Mutating a nanobody against small ribosomal subunit protein bS6

Target, bS6: MKYYEIVLMIHPDKSDKVKVFISNYNRFIVEKKGKVHRTEDWGRRQLAYPIKKLQKAHYILMNIELSSNYIHEVRKKIQFDNFIIRHLIMCTTKNNITPSIMMNAVKEQQQEKRLSPVTNRSLVS

Starting nanobody: QVQLQESGGGLVQAGGSLRLSCAASGRTSSVIIMGWFRKAPGKEREFVAAINLVVGGIYYADSVKGRFAFSRDNAKNTVYLQMNSLKPEDTAVYYCVAVTLIPVPGRGLRPIAYWGQGTQVTVSS

Predicted structure:
């Protein structure tokens, strides 16, 4: 069993169907012998950058426990879901002491620093 | 796209208190997480505390739990770190960090971190 944090960006016109959407994903995960530990409904939020003329999207965060044998099926369901504009799936730890989204960003920047080894550190702007 | 300005660092005796501030400017409506990291001489940068700005969840490193308190002022786009019962091992440059999500190919999302310049905290014995 592995722990995953999933962010879903849903078309804002489908905000009224989000509860049904979440219920369907919860049922799918439970059917695969997984567990949904937390679901956060972030509501409609301004996008960092416009996507195909959209300025807002409906964001959902889910923390799940699922066998690594079945995460491919969750990714496939997401990829074929016409309501999902964008997604992010991150493997995380059981303790969840730090926000996975932030640690992923920090880890990526450390990898870029190693590929460009400069003795003076500069912050990304 | 997001600029961060830390303040509130300084010199304090062990057992004392300081309050760090981090003001965000620019495209702040897209920021979903803000937090603090610190870098001590000869050590790797380490996580201190973070807040999910959407749902209000707060995270602390074990080394600061019970001593540090995170808060925010949404009207000023500012977060605060109240540091109490300071120890010499808390001596470090403290960096504010803000995280956004950007779209990437494959209908994916990627977290991006923005960093402040840092503020020095020195705790004398």
């Amino acid at each position: 069993m592995k722990y995953y944090e999933i962010v879903l960006m849903i078309h804002p016109d489908k905000s009224d169907k989000v509860k049904v959407f979440i219920s369907n994903y919860n049922r799918f995960i439970v059917e695969k012998k997984g567990k949904v530990h937390r679901t956060e409904d972030w509501g409609r939020r301004q996008l960092a950058y416009p996507i195909k003329k959209l300025q807002k999207a409906h964001y959902i965060l889910m923390n799940i426990e699922l066998s690594s044998n079945y995460i491919h099926e969750v990714r496939k369901k997401i990829q074929f879901d016409n309501f999902i504009i964008r997604h992010l799936i991150m493997c995380t730890t059981k303790n969840n002491i730090t926000p996975s989204i932030m640690m992923n960003a920090v880890k990526e920047q450390q990898q870029e620093k190693r590929l460009s080894p400069v003795t003076n550190r500069s912050l990304v702007s | 796209q997001v600029q961060l300005q830390e303040s509130g660092g300084g010199l304090v005796q062990a057992g004392g208190s300081l309050r760090l501030s981090c003001a965000a400017s620019g495209r702040t409506s897209s920021v979903i997480i803000m937090g603090w990291f610190r870098k001590a001489p000869g050590k790797e940068r380490e996580f201190v505390a973070a807040i999910n700005l959407v749902v209000g969840g707060i995270y602390y490193a074990d080394s600061v739990k019970g001593r540090f308190a995170f808060s925010r002022d949404n009207a000023k786009n500012t977060v605060y770190l109240q540091m109490n019962s300071l120890k010499p091992e808390d001596t470090a440059v403290y960096y504010c960090v803000a995280v956004t999500l950007i779209p990437v190919p494959g209908r994916g999302l990627r977290p991006i971190a923005y960093w402040g310049q840092g503020t020095q905290v020195t705790v004398s014995s």

The site on bS6 includes strand residues such as Trp42, Arg86 and His87, the loop around Tyr49, and a stretch running from Ile97 into the helix that carries Met102. The nanobody covers it with all three CDRs and some framework residues. Numbering is sequential along each chain, with no antibody scheme applied. All structures and binding changes here are computed predictions, and none has been checked by measurement.

1. P111L is predicted to be harmful. In CDR3, Pro111 rests against the target's Leu88, Ile101, Asn104 and Ala105. Leucine reaches Met90 but gives up Asn104, and the binder's Phe47 loses target Thr98 and Met102. Proline's compact, rigid ring may suit this spot better, and it stays.

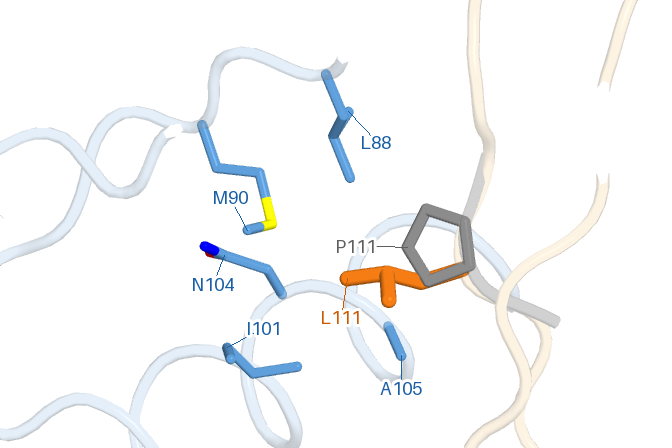
P111L beside target Leu88, Met90, Ile101, Asn104 and Ala105, with the old side chain gray, the new one orange and the target's residues blue. Only one of the repeated predictions is pictured each time, with dashes for its possible hydrogen bonds; the discussion ignores those that don't recur across predictions.

2. M34F+V55Y is also predicted to be harmful and is dropped. Met34 in CDR1 only grazes target Met102, and phenylalanine makes no lasting contact. In CDR2, Tyr55 keeps valine's contact with target Glu40 and adds Trp42. The contacts don't explain the loss, and either mutation could be responsible.

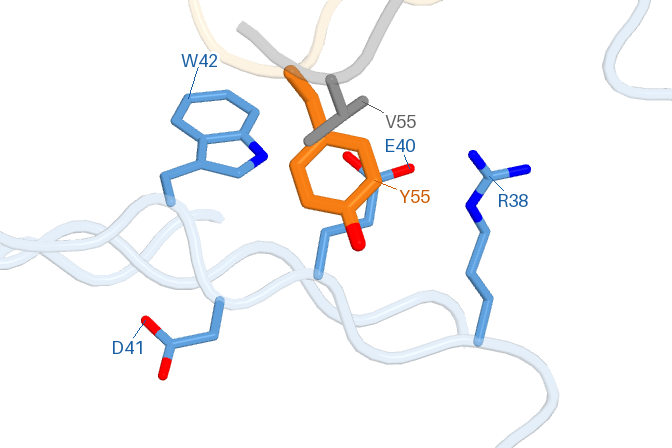
V55Y with target Arg38, Glu40, Asp41 and Trp42.

3. I33F is predicted to be helpful and enters the working design. Ile33 in CDR1 lies against target Pro99, Ile101 and Met102. Phenylalanine keeps the first two, while the binder's Val99 picks up target Ala105 and Phe47 loses Met102. A broad ring may cover this nonpolar patch better, though the contacts alone don't show why.

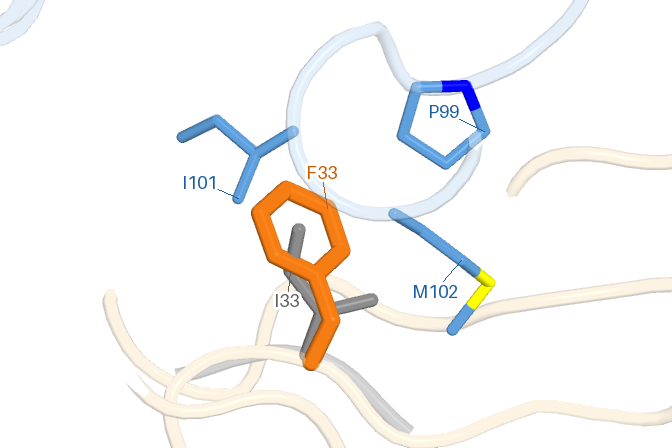
I33F with target Pro99, Ile101 and Met102.

4. V31Y+R107W comes out as harmless in the prediction, but brings no gain and is not kept. Position 31 in CDR1 goes from brushing target Arg45 to bonding with it through the backbone. In CDR3, tryptophan loses arginine's hydrogen bonds to the backbone of target Ile78, Gln79 and Ile84, but the main-chain bonds to His87 survive. New bonds from binder Gly106 and Gly108 to target Arg86 may compensate.

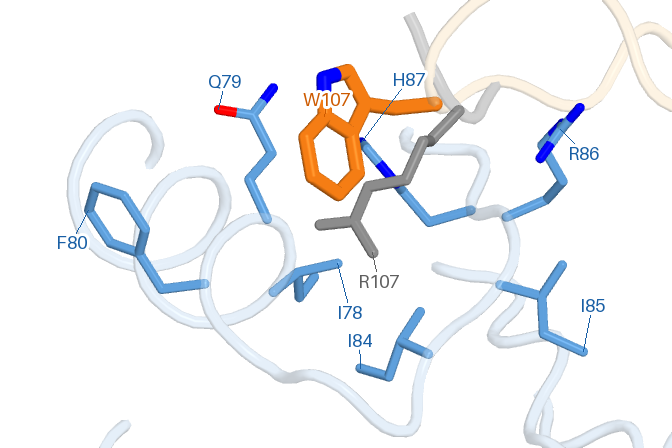
R107W with target Ile78, Gln79, Ile84, Arg86 and His87.

5. G108E is predicted to be helpful and is carried forward. Gly108 in CDR3 hardly meets target Arg86 and His87, whereas Glu108 forms a backbone hydrogen bond to Arg86. Neighboring Arg107 trades its bond to target Ile78 for one to Asp81. Replacing a flexible glycine may steady the loop against the strand.

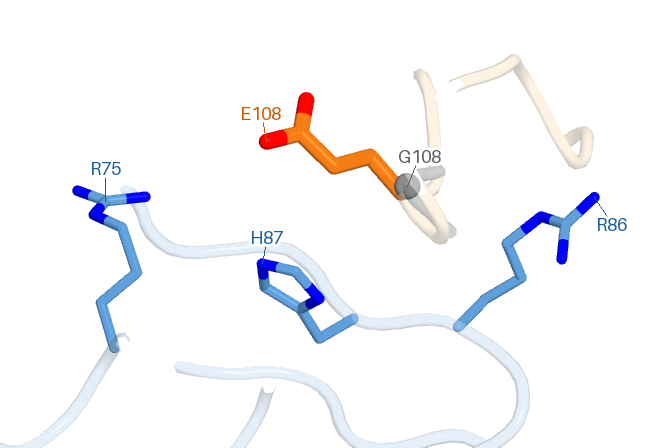
G108E with target Arg75, Arg86 and His87.

6. For G35N+R110K, the prediction is harmful, so neither is kept. Asn35 in CDR1 presses on target Met102, which glycine only skims, and Lys110 in CDR3 preserves arginine's salt bridge to target Glu112. Binder Ile32, Phe37 and Phe47 each lose a contact in the target's Pro99 to Met103 stretch. Crowding by asparagine is plausible, but the pair isn't separated.

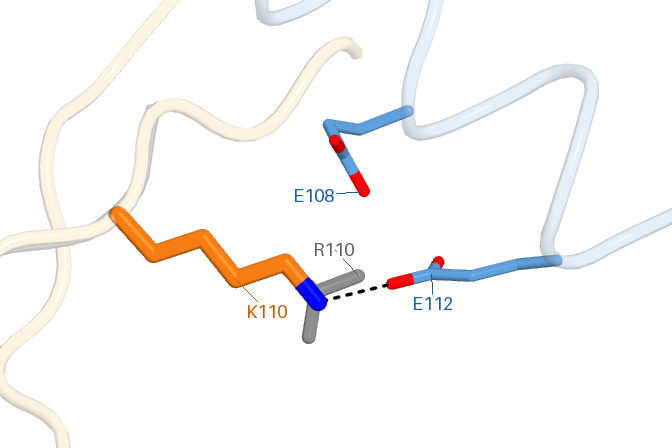
R110K with target Glu108 and Glu112.

7. S29G is predicted to be harmless, and the working design is unchanged. Ser29 in CDR1 touches target Gln46 and bonds through its backbone to Arg45. Glycine bonds to Gln46 instead, and binder Arg27 settles against Gln46 and Ala48. The serine side chain appears dispensable.

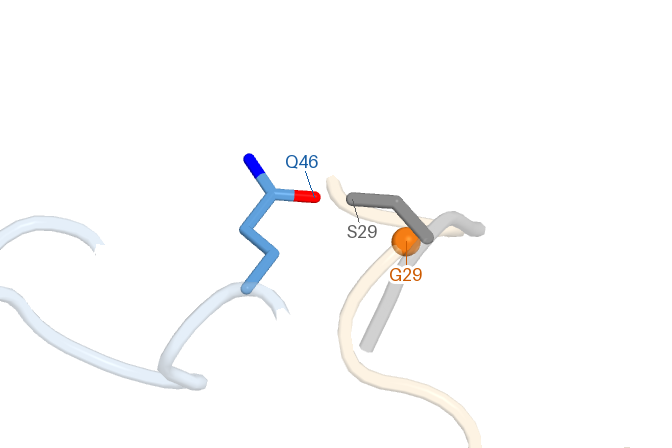
S29G with target Gln46.

8. P103W+R110Y is predicted to be very harmful and is discarded. Pro103 in CDR3 sits among target Tyr49, Ile51 and Arg86, and tryptophan loses Tyr49. Tyr110 replaces the salt bridge to target Glu112 with a hydrogen bond and leans on target Glu108. Binder residues 104 and 108 both lose their backbone bonds to Arg86, suggesting a displaced loop, though either mutation may contribute.

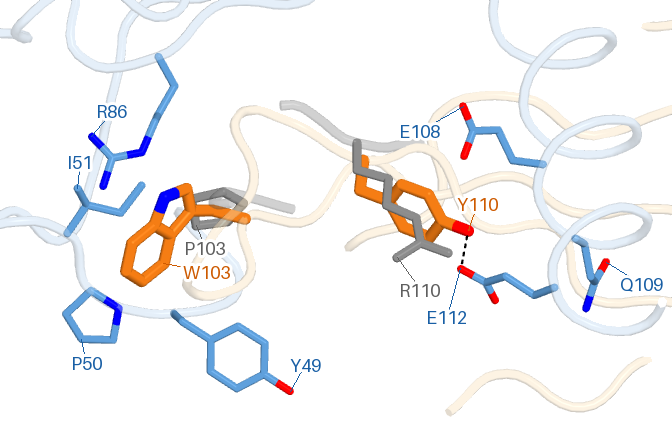
P103W+R110Y with target Tyr49, Ile51, Arg86, Glu108 and Glu112.

9. P103V alone is predicted to be harmful, so proline stays. Like tryptophan, valine keeps target Ile51 and Arg86 but loses Tyr49, and the same two backbone bonds to Arg86 disappear. Binder Ile102 also leaves Tyr49. Since a small and a large replacement share this pattern, proline's hold on the loop's shape is probably what matters.

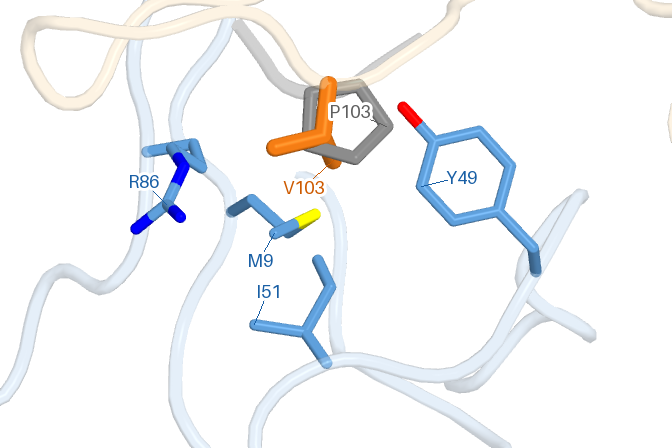
P103V with target Met9, Tyr49, Ile51 and Arg86.

10. S29G+Y114F leaves predicted binding about level, a harmless pair that isn't adopted. Gly29 again moves its backbone bond from target Arg45 to Gln46. Tyr114 in CDR3 has only a glancing contact with target Tyr49, and phenylalanine has no steady one, so the hydroxyl seems to add little.

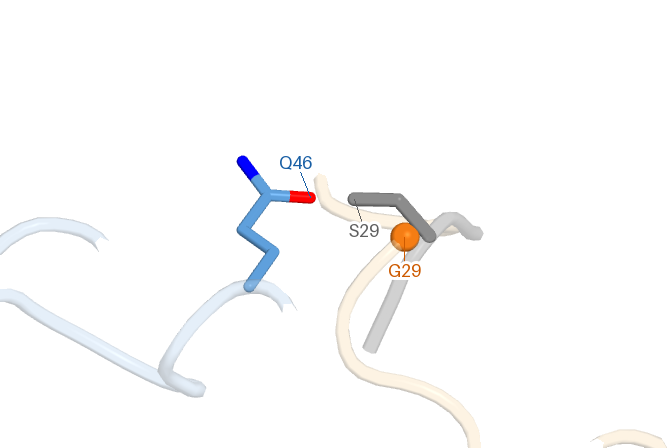
S29G with target Gln46.

11. I112L is predicted to be harmless. Both isomers sit at the fringe of CDR3's contact with target Ala105 and Gln109, where side-chain branching presumably matters little. Isoleucine remains.

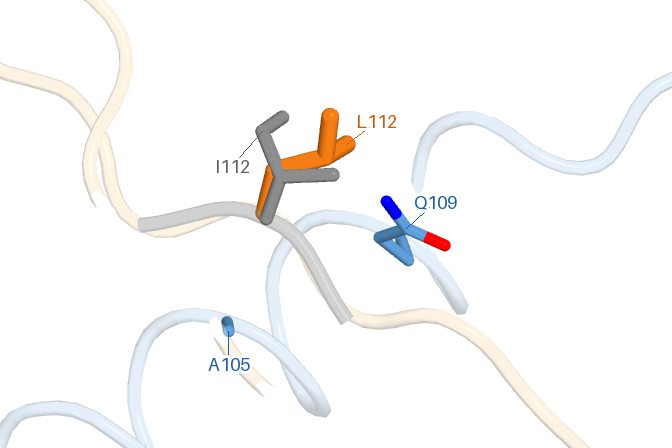
I112L with target Ala105 and Gln109.

12. R110Q is likewise harmless by prediction, and is not taken up. Glutamine loses the salt bridge to target Glu112 and finds no stable partner. That ion pair therefore seems to be worth little, which hints that the losses in steps 6 and 8 owe more to the accompanying mutations.

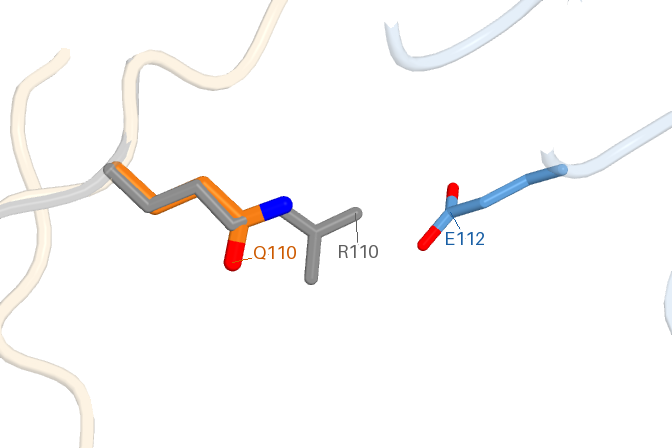
R110Q with target Glu112.

13. G106S has a neutral predicted effect, and glycine stays. Either residue at this CDR3 position scarcely reaches target His87. Binder Glu108 loses its backbone bond to target Arg86 without evident cost, so that bond alone probably isn't decisive.

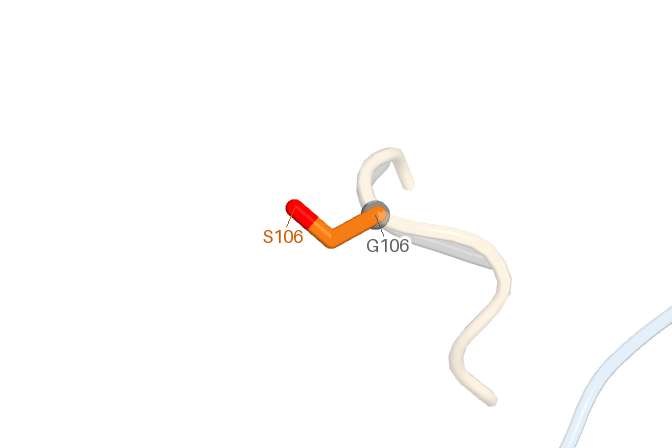
G106S, with no target residue near enough to be drawn.

14. P111E is predicted to be harmful and is set aside. Glutamate keeps proline's contacts with target Leu88, Ile101, Asn104 and Ala105, and even adds a hydrogen bond to Asn104. Placing a charge in this largely nonpolar spot may be costly, but uncharged leucine also does worse, so losing the proline ring is the likelier common cause.

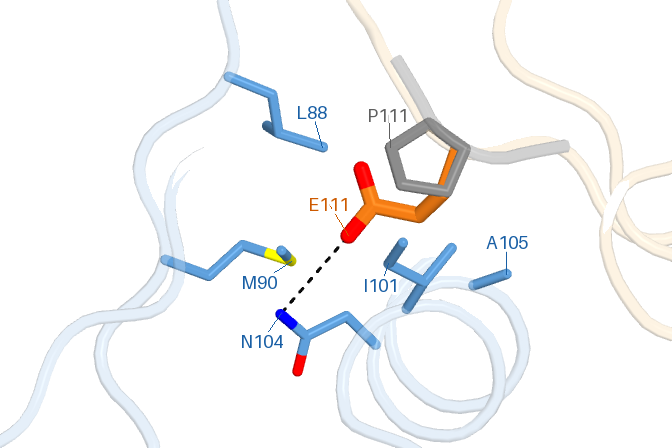
P111E with target Leu88, Met90, Ile101, Asn104 and Ala105.

15. S29G+V54P is predicted to be helpful, and both join the working design. Gly29 bonds to target Gln46 as before. In CDR2, Pro54 keeps valine's contacts with target Trp42 and Arg45, while nearby Asn52 gains a hydrogen bond to target Glu40. Because S29G alone is neutral, the gain probably comes from proline stiffening CDR2, though V54P is never tried by itself.

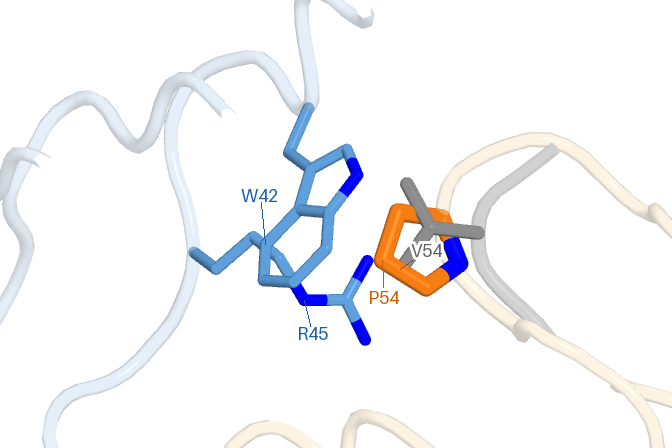
V54P with target Trp42 and Arg45.

16. V104I is predicted to be harmless, and valine is retained. This CDR3 position bonds to target Arg86 through its backbone, which an extra side-chain carbon leaves undisturbed.

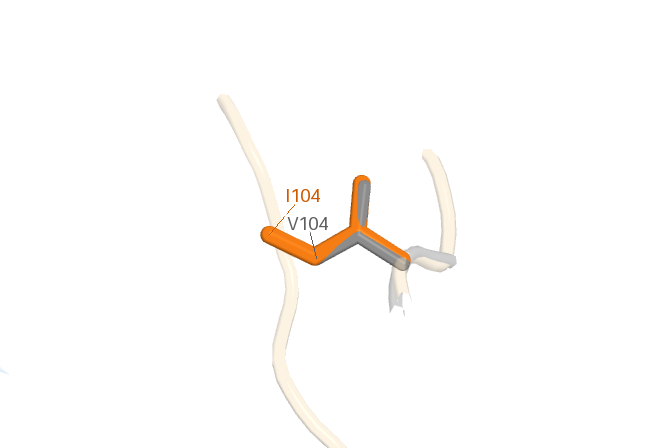
V104I, with no target residue near enough to be drawn.

17. V104Q+E108H is also predicted to be harmless and is not kept. Gln104 maintains the backbone bond to target Arg86. By now binder Glu108 has a salt bridge to target Arg75, its bond to Arg86 and a contact with His87, whereas histidine only brushes Gln79, Arg86 and His87. Unless Gln104 compensates, the benefit in step 5 may come more from replacing glycine than from adding charge.

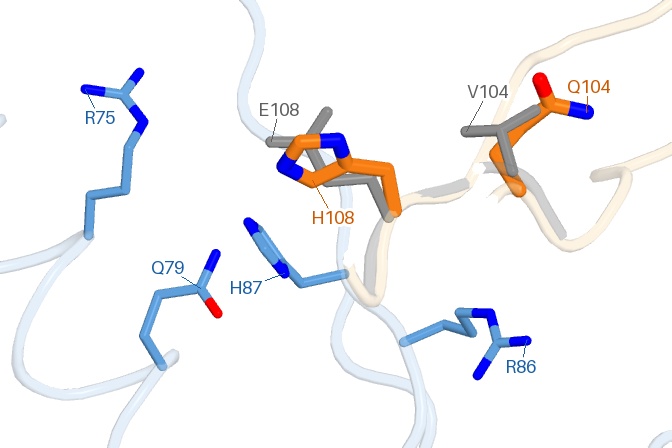
V104Q+E108H with target Arg75, Gln79, Arg86 and His87.

The best design is the one from step 15, carrying S29G+I33F+V54P+G108E. It is predicted to bind far better than the start, with a confidently modelled interface.

Final nanobody: QVQLQESGGGLVQAGGSLRLSCAASGRTGSVIFMGWFRKAPGKEREFVAAINLPVGGIYYADSVKGRFAFSRDNAKNTVYLQMNSLKPEDTAVYYCVAVTLIPVPGRELRPIAYWGQGTQVTVSS

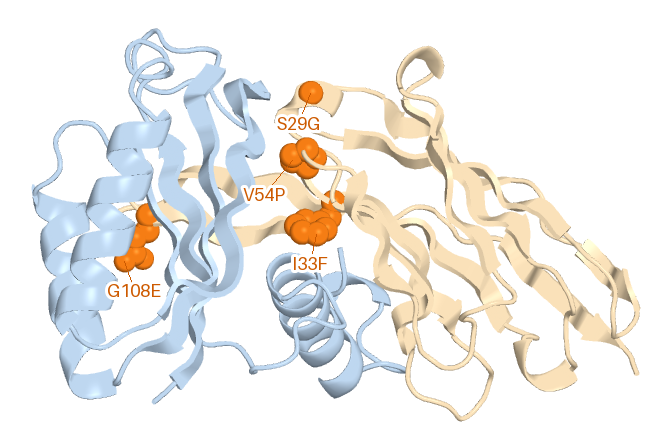
The final complex, with the target pale blue, the binder pale orange and the side chains that differ from the start as orange spheres.

The predictions favor nonpolar cover for the target's Pro99 to Val106 stretch. Binder Phe33 is preferred over isoleucine there, alongside Phe37, Phe47, Tyr59, Val97, Val99 and Trp115, which make contacts but are never varied. In CDR2, proline at 54 appears to suit target Trp42 and Arg45.

Along target Arg86 and His87, the predictions favor a CDR3 shaped to make backbone hydrogen bonds through binder residues 104 and 107 to 109. That means keeping Pro103 against target Tyr49 and Pro111 against Leu88, Ile101 and Ala105, and using glutamate, or perhaps histidine, in place of glycine at 108. Binder positions 29, 104, 106, 112 and 114 tolerate the replacements tried, and the charge at 110 looks optional.

The main thing to avoid is replacing either Pro103 or Pro111, even when the substitute adds a contact. Extra bulk at binder positions 34, 35 and 55 is also suspect, though each is seen only in a paired mutation.